Student: The target is a YceI-like lipid/polyisoprenoid-binding domain from a Flavobacteriaceae bacterium: MKKTLLFTLLISVNLCSQEFWEIDSNSSFIKYSGNHFLHNWDAQNDEISGLLNIENGTIDNVGVIAKVKDFNSGNSSLDSNAMRVVEALQYPNVIFRSSLIEQNDDRVYLEGVLEFHGIKQNLKVEGKIESLEDQIKINMDFIIKLSDFEIKRPSLLFRKVEDEILVEINLNFDPA

The starting design is a nanobody: EVQLVESGGGLVQAGGSLRLSCVASGITSPGPFLAWYRQPPGNERDWVATIFYKSASYADSVKGRFTVSRDNAKNTLYLQMNSLEPEDTATYYCWDLFRDIWGQGTLVTVSS

Co-folded model of the target and the binder:
């Protein structure tokens, strides 16, 4: 009697998965708030473009771009002045590219580079993330300083606009 | 290694057209977030156009004259430039946003 040794070869297939998720501009926005002694204002941009890259089930990086001209305060004179102050004809985009993303439950931490007014600055921010089957939502608040981007702060009645700008981010991503 | 290589630059008369190519190599798929920038002689790089997955966006100075497109089967990004003007003279670069890598550039000279 010959015993046939059946050798079952287990083939381990390592699948590297990569997914891209795109910002839904209809449900996403960036808002900034500025302050002056006599006047506070905000402006909102609803024309946000961006992508999440998910590798092997984890968010690997994110890129976001917005045009300066698409920020709307509801006041056309203020919007024209803001565009002049940040030299939007020469530097039309605000761009963020992540270098580190960490997620713990419903919280997300981002490090990356923010380019604004032709100046690159490191940005470290924390926010909330909600992952649904067909949607990823990211919400963040943070402060930037106009001086860090070499922006000359305008004056009204001998007082400059405050240096700190509050930024609110609400991004919804759909599978690409 | 991952590389971007631009081509298609050259000398062209004002009013003419050129198509630039940016070929990605060393990767299995092109980045979905690609851009064209240009650097006029003696100046900083200026944004020209961005293409991301489903949509494209253009600088006001080129809108209506330039069209960005991609061919995923060839890992290639294109920039179709029509109605060229002398101020379009620059070295044109492609950029992969997620990888933060640039091509070497291709020179476009538009003569009047």
């Amino acid at each position: 009697m010959k015993k046939t040794l059946l050798f079952t070869l287990l083939i381990s297939v390592n699948l590297c998965s990569q997914e891209f998720w795109e910002i839904d501009s209809n449900s996403s926005f960036i808002k900034y708030s500025g302050n002056h002694f006599l006047h506070n204002w905000d402006a909102q941009n609803d024309e946000i473009s961006g992508l999440l890259n998910i590798e092997n089930g984890t968010i690997d990086n994110v890129g976001v771009i917005a045009k300066v001209k698409d920020f709307n305060s509801g006041n056309s004179s203020l919007d024209s002045n803001a565009m002049r102050v940040v030299e939007a004809l020469q530097y039309p985009n605000v761009i963020f590219r992540s270098s580190l993303i960490e997620q713990n439950d419903d919280r997300v931490y981002l490090e990356g580079v923010l380019e604004f007014h032709g100046i690159k600055q490191n940005l470290k921010v924390e926010g909330k993330i909600e992952s649904l089957e067909d949607q990823i939502k990211i919400n963040m608040d943070f402060i930037i300083k106009l001086s860090d981007f070499e922006i000359k702060r305008p004056s009204l009645l001998f007082r400059k606009v405050e240096d700190e700008i509050l930024v609110e981010i609400n991004l919804n991503f759909d599978p690409a | 290694e991952v590389q971007l290589v631009e081509s298609g630059g050259g000398l062209v008369q004002a009013g003419g057209s050129l198509r630039l190519s940016c070929v990605a190599s060393g990767i299995t798929s092109p980045g979905p977030f690609l851009a064209w920038y240009r650097q006029p002689p003696g100046n900083e790089r200026d944004w020209v156009a961005t293409i991301f997955y489903k949509s494209a966006s253009y600088a006001d100075s080129v809108k209506g004259r330039f069209t960005v497109s991609r061919d995923n089967a060839k890992n290639t990004l294109y920039l179709q430039m029509n109605s060229l003007e002398p101020e379009d003279t620059a070295t044109y670069y492609c950029w992969d946003l997620f990888r933060d890598i640039w091509g070497q550039g291709t020179l476009v000279t538009v003569s009047s």

How does it sit?

Tutor: Numbering each chain sequentially, the binder's Pro32, Phe33 and Phe98 cover a hydrophobic patch including target Phe20, Leu51 and Ile65. CDR2 lies near target Glu22, and binder Asp60 and Asp100 pair with target Lys69 and Arg97, respectively. All structures and binding effects here are computed, not measured.

Student: Binder Phe98 packs against target Phe20, Leu51, Asn53, Asn61 and Val62. Is F98Y predicted to raise affinity?

Tutor: No, it lowers it sharply, and the model cannot place the binder reliably. The added hydroxyl may be costly to bury here.

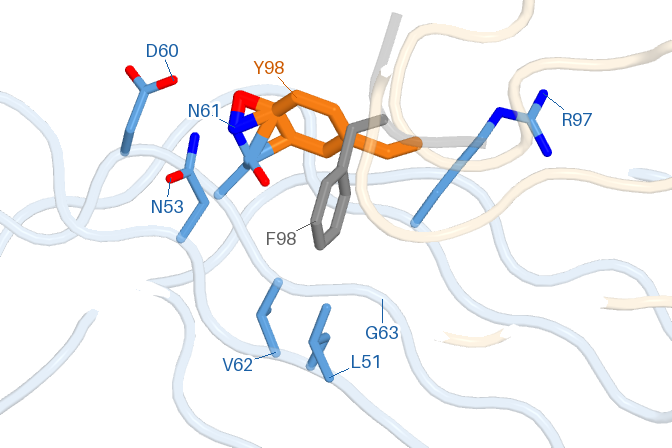
F98Y near target Leu51, Asn53, Asn61 and Val62, with the old side chain gray, the new one orange and the target blue. Dashes in these pictures mark polar contacts in a single prediction; only those that persist from model to model count as bonds in the text.

Student: Binder Tyr53 touches target Ala176. Good or bad for predicted binding: Y53I?

Tutor: Very good, so this becomes the working design. Ile53 also reaches target Phe20 and Leu51, while its backbone and binder Ser55 hydrogen-bond to target Glu22. The compact, branched side chain probably lets the loop settle closer.

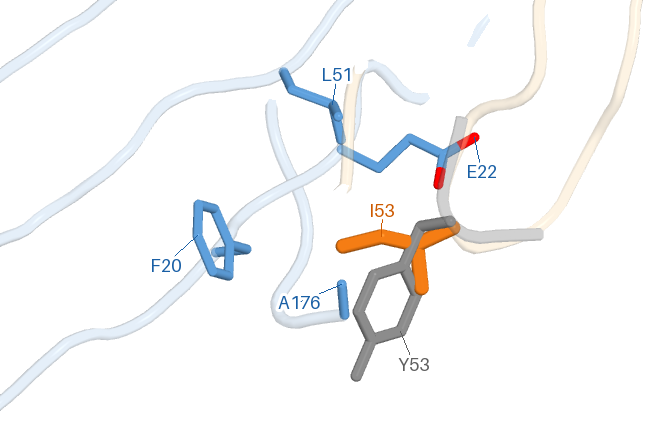
Y53I with target Phe20, Glu22, Leu51 and Ala176.

Student: Binder Phe52 rests on target Ser49. Does F52N lose or gain predicted affinity?

Tutor: It loses heavily. Asn52 lies against target Glu22, and binder contacts with target Lys67, Tyr91 and Pro92 disappear. In this background, removing the ring may shift the binder.

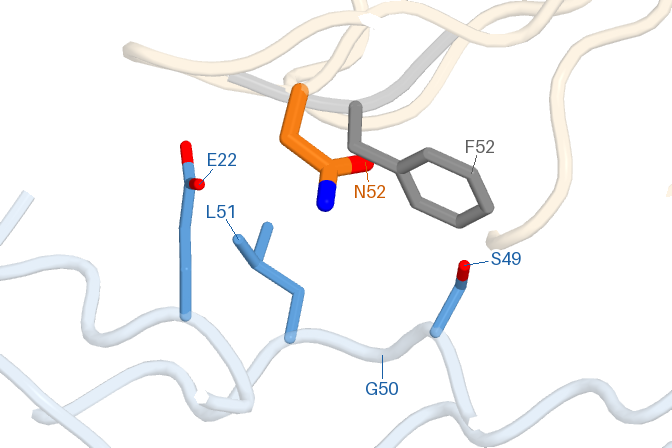
F52N with target Glu22, Ser49, Gly50 and Leu51.

Student: Binder Pro32 touches target Phe20 and Leu51, Ser55 bonds to target Glu22, and Asp100 pairs with target Arg97. Do P32R, S55G and D100E together improve modelled affinity?

Tutor: No, it falls steeply. Glu100 pairs with target Arg97 and Lys120, but Arg32 misses Leu51 and Gly55 loses the hydrogen bond. Those losses may outweigh the extra salt bridge, though no mutation can be blamed individually.

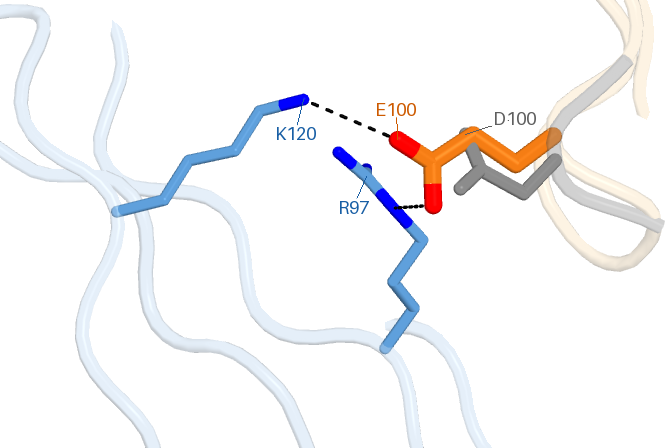
D100E with target Arg97 and Lys120.

Student: Back to binder Phe52, on target Ser49. Is F52Y good or bad in the predictions?

Tutor: Very bad. Tyr52 still touches Ser49, but binder Ser57 and Tyr58 lose their hydrogen bonds to target Lys67. Accommodating the hydroxyl may displace that stretch.

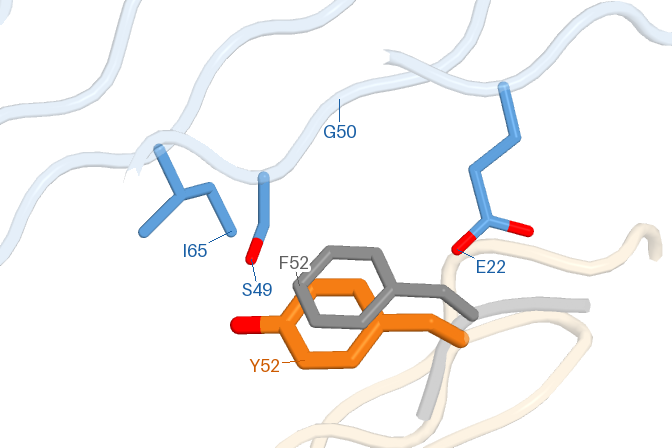
F52Y with target Glu22, Ser49, Gly50 and Ile65.

Student: Binder Phe33 covers target Gly50, Leu51, Gly63 and Ile65. Lys54 contacts target Glu22, Pro175 and Ala176, and Tyr58's backbone bonds to target Lys67. Do F33R, K54Y and Y58F lose or gain computed affinity?

Tutor: They lose a great deal, leaving no dependable pose. Putting arginine on a hydrophobic patch is a plausible cause, but it is not tested alone.

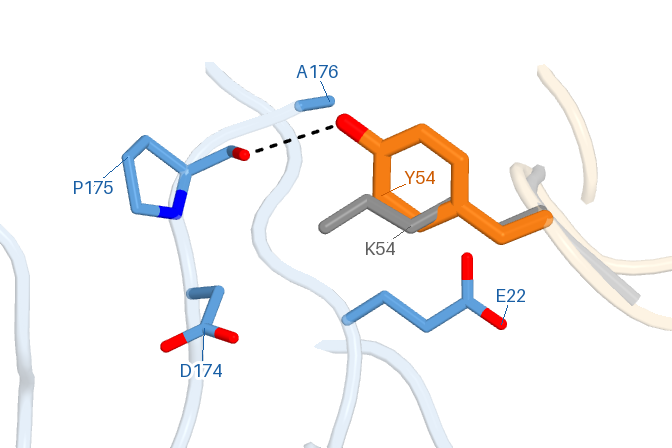
K54Y with target Glu22, Asp174, Pro175 and Ala176.

Student: Binder Thr28 has no lasting contact, Lys54 sits as before, and Ser57 hydrogen-bonds to target Lys67. Are T28N, K54R and S57D expected to raise affinity?

Tutor: Yes, and all three enter the working design. Asn28 stays free, Arg54 keeps the bonds to target Glu22 and Pro175, and Asp57 forms a salt bridge with Lys67, although binder Tyr58 loses its bond there. The charge pairing may explain the gain, but credit cannot be separated.

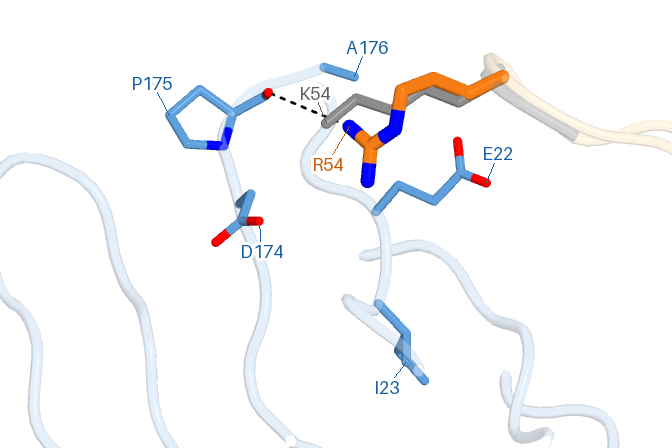
K54R with target Glu22, Ile23, Asp174, Pro175 and Ala176.

Student: Binder Pro30 makes no regular contact, Phe33 covers the hydrophobic patch, and Ile53 touches target Phe20, Leu51 and Ala176. Good or bad for modelled binding: P30Q, F33L and I53F?

Tutor: Bad. Gln30 only grazes the target, and Phe53 preserves isoleucine's contacts, but Leu33 loses touch. Leucine may lack the reach needed there.

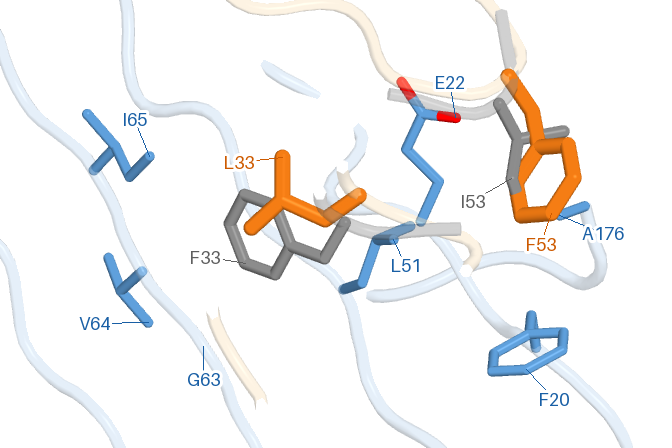
I53F and F33L with target Phe20, Glu22, Leu51, Ile65 and Ala176.

Student: Binder Asp100 pairs with target Arg97. Does D100G lose or gain in the predictions?

Tutor: It loses badly. The salt bridge goes, along with contacts from binder Pro32, Phe33 and Asp46. The acid probably anchors CDR3, and glycine may also loosen the loop.

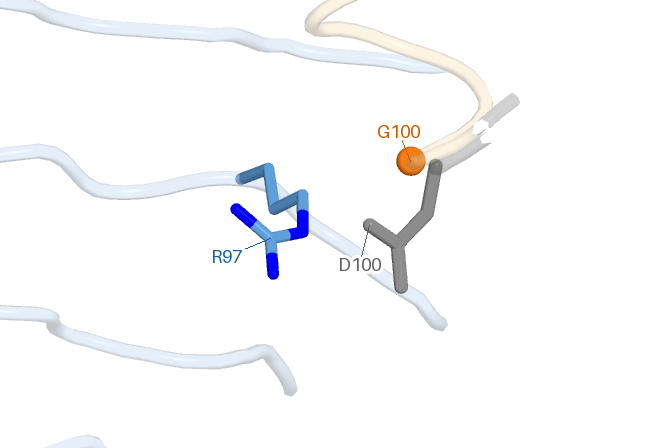
D100G with target Arg97.

Student: Binder Phe52 still touches target Ser49. Does F52N raise predicted affinity in the current working design?

Tutor: Yes, and it is kept. Asn52 now hydrogen-bonds to target Glu22, Ser49 and the backbone of Gly50. The earlier F52N variant lacks T28N, K54R and S57D, so these perhaps position the loop to satisfy the amide. The same mutation can have opposite effects in different backgrounds.

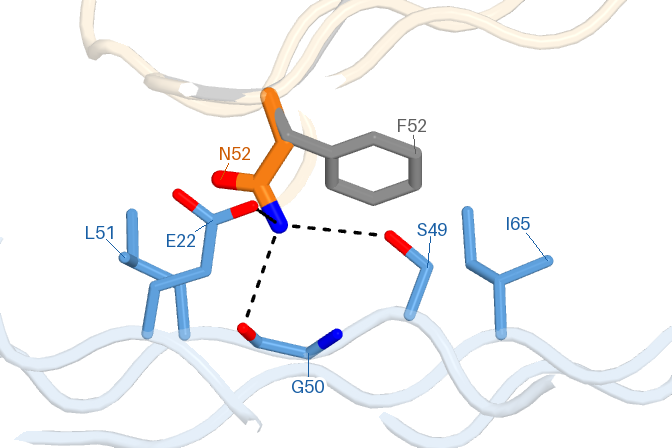
F52N with target Glu22, Ser49, Gly50, Leu51 and Ile65.

Student: Binder Phe33 spans the patch, Thr50 grazes target Ile65, and Ile53 packs while its backbone bonds to target Glu22. Are F33P, T50V and I53P computed to be good or bad?

Tutor: Very bad. Pro33 retains only target Leu51, Val50 adds no contact, and Pro53 loses target Phe20 and the Glu22 bond. Proline has no backbone NH to donate, which, with the reduced packing, probably contributes.

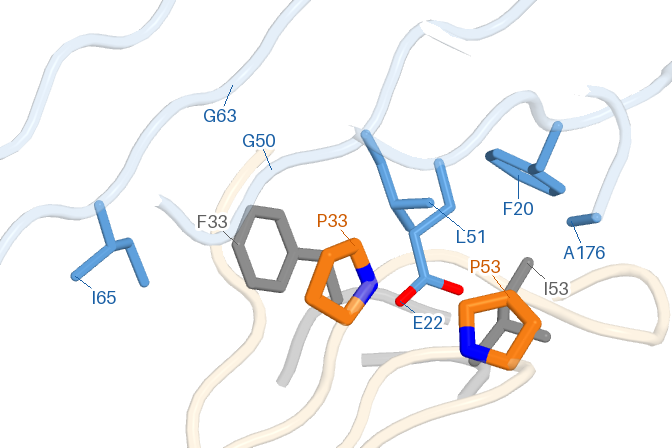
F33P and I53P with target Phe20, Glu22, Leu51, Ile65 and Ala176.

Student: Binder Asn52 and Arg54 both bond to target Glu22, and Leu97 touches target Ile65 and Arg97. Do N52D, R54G and L97I lose or gain modelled affinity?

Tutor: They lose substantially. The pose shifts: Asp52 pairs with target Lys67, Gly54 disengages, and Ile97 contacts target Ile65, Ile95 and Arg97. Repulsion between Asp52 and Glu22 could contribute.

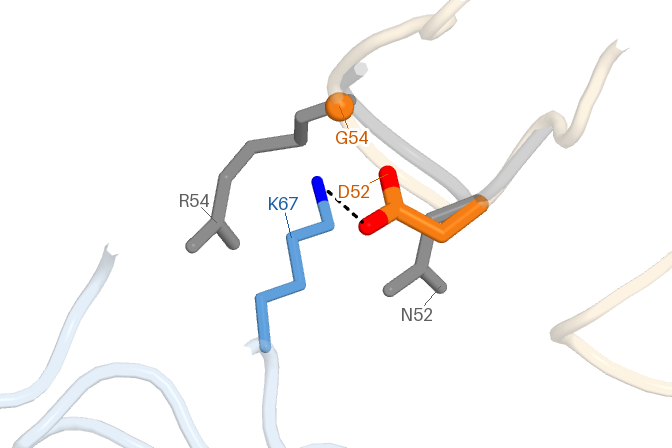
N52D and R54G with target Lys67, the old binder overlaid on the new pose.

Student: Binder Pro32 touches target Phe20 and Leu51. Is P32Y predicted to improve affinity?

Tutor: No, it is about unchanged, so proline stays. Tyr32 touches only Phe20, while binder Arg54 gains a salt bridge with target Glu22. Small gains and losses may cancel.

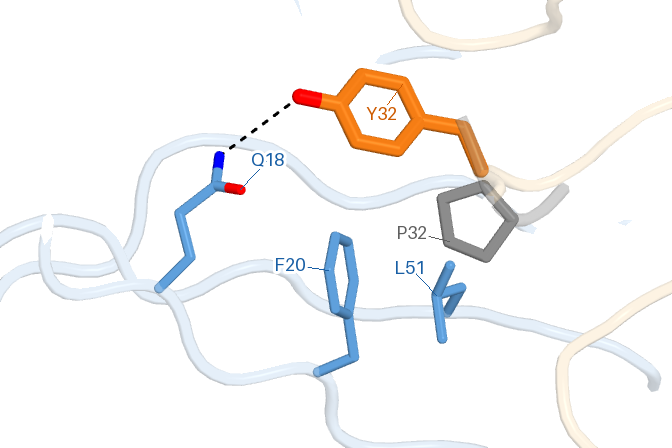
P32Y with target Gln18, Phe20 and Leu51.

Student: Binder Asn52 and Ser55 bond to target Glu22, and Phe98 packs against target Leu51, Asn53, Asn61 and Val62. Good or bad for expected binding: N52A, S55T and F98L?

Tutor: Neither, and the working design stands. Ala52 gives up its hydrogen bonds, Thr55 keeps the Glu22 bond, and Leu98 packs against target Phe20, Asn61 and Val62, with a backbone bond to Asn61. Either these positions tolerate such changes or the mutations compensate for one another.

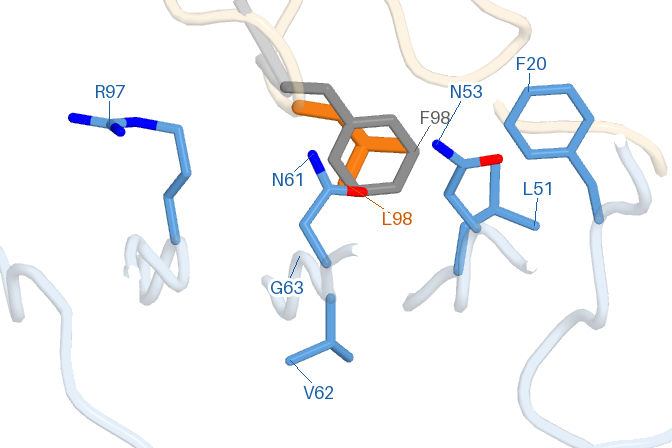
F98L with target Phe20, Leu51, Asn53, Asn61 and Val62.

Student: Does P32M, replacing that binder proline on target Phe20 and Leu51, lose or gain predicted affinity?

Tutor: Neither, so it is not kept. Met32 touches only Phe20, again suggesting that position 32's Leu51 contact is dispensable.

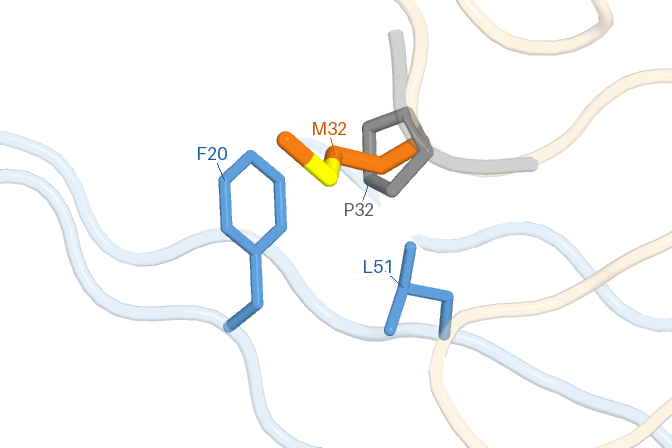
P32M with target Phe20 and Leu51.

Student: Which design is best overall?

Tutor: The one carrying T28N, F52N, Y53I, K54R and S57D, with a confidently modelled interface and far better predicted binding than the start: EVQLVESGGGLVQAGGSLRLSCVASGINSPGPFLAWYRQPPGNERDWVATINIRSADYADSVKGRFTVSRDNAKNTLYLQMNSLEPEDTATYYCWDLFRDIWGQGTLVTVSS

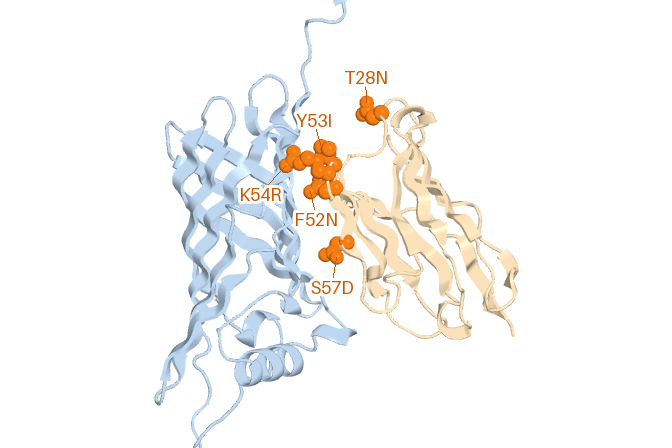
The final complex, with the target pale blue, the binder pale orange and the changed side chains as orange spheres.

Student: What does this target want from a binder?

Tutor: The predictions favor hydrophobic side chains over the target's Phe20, Leu51, Val62 and Ile65: binder Phe33, Ile53 and Phe98, with leucine at 98 tolerated in one combination. Position 32 is more forgiving.

Around target Glu22, they favor hydrogen-bond donors: the backbones of binder 53 and 54, a hydroxyl at 55, and asparagine at 52 once Asn28, Arg54 and Asp57 are present. Binder acids at 57, 60 and 100 complement target Lys67, Lys69 and Arg97, respectively.

They argue against tyrosine at binder 52 or 98 and glycine at 100. On weaker evidence from combined mutations, they also disfavor replacing Phe33, or using aspartate at 52, proline at 53, or glycine at 54 or 55.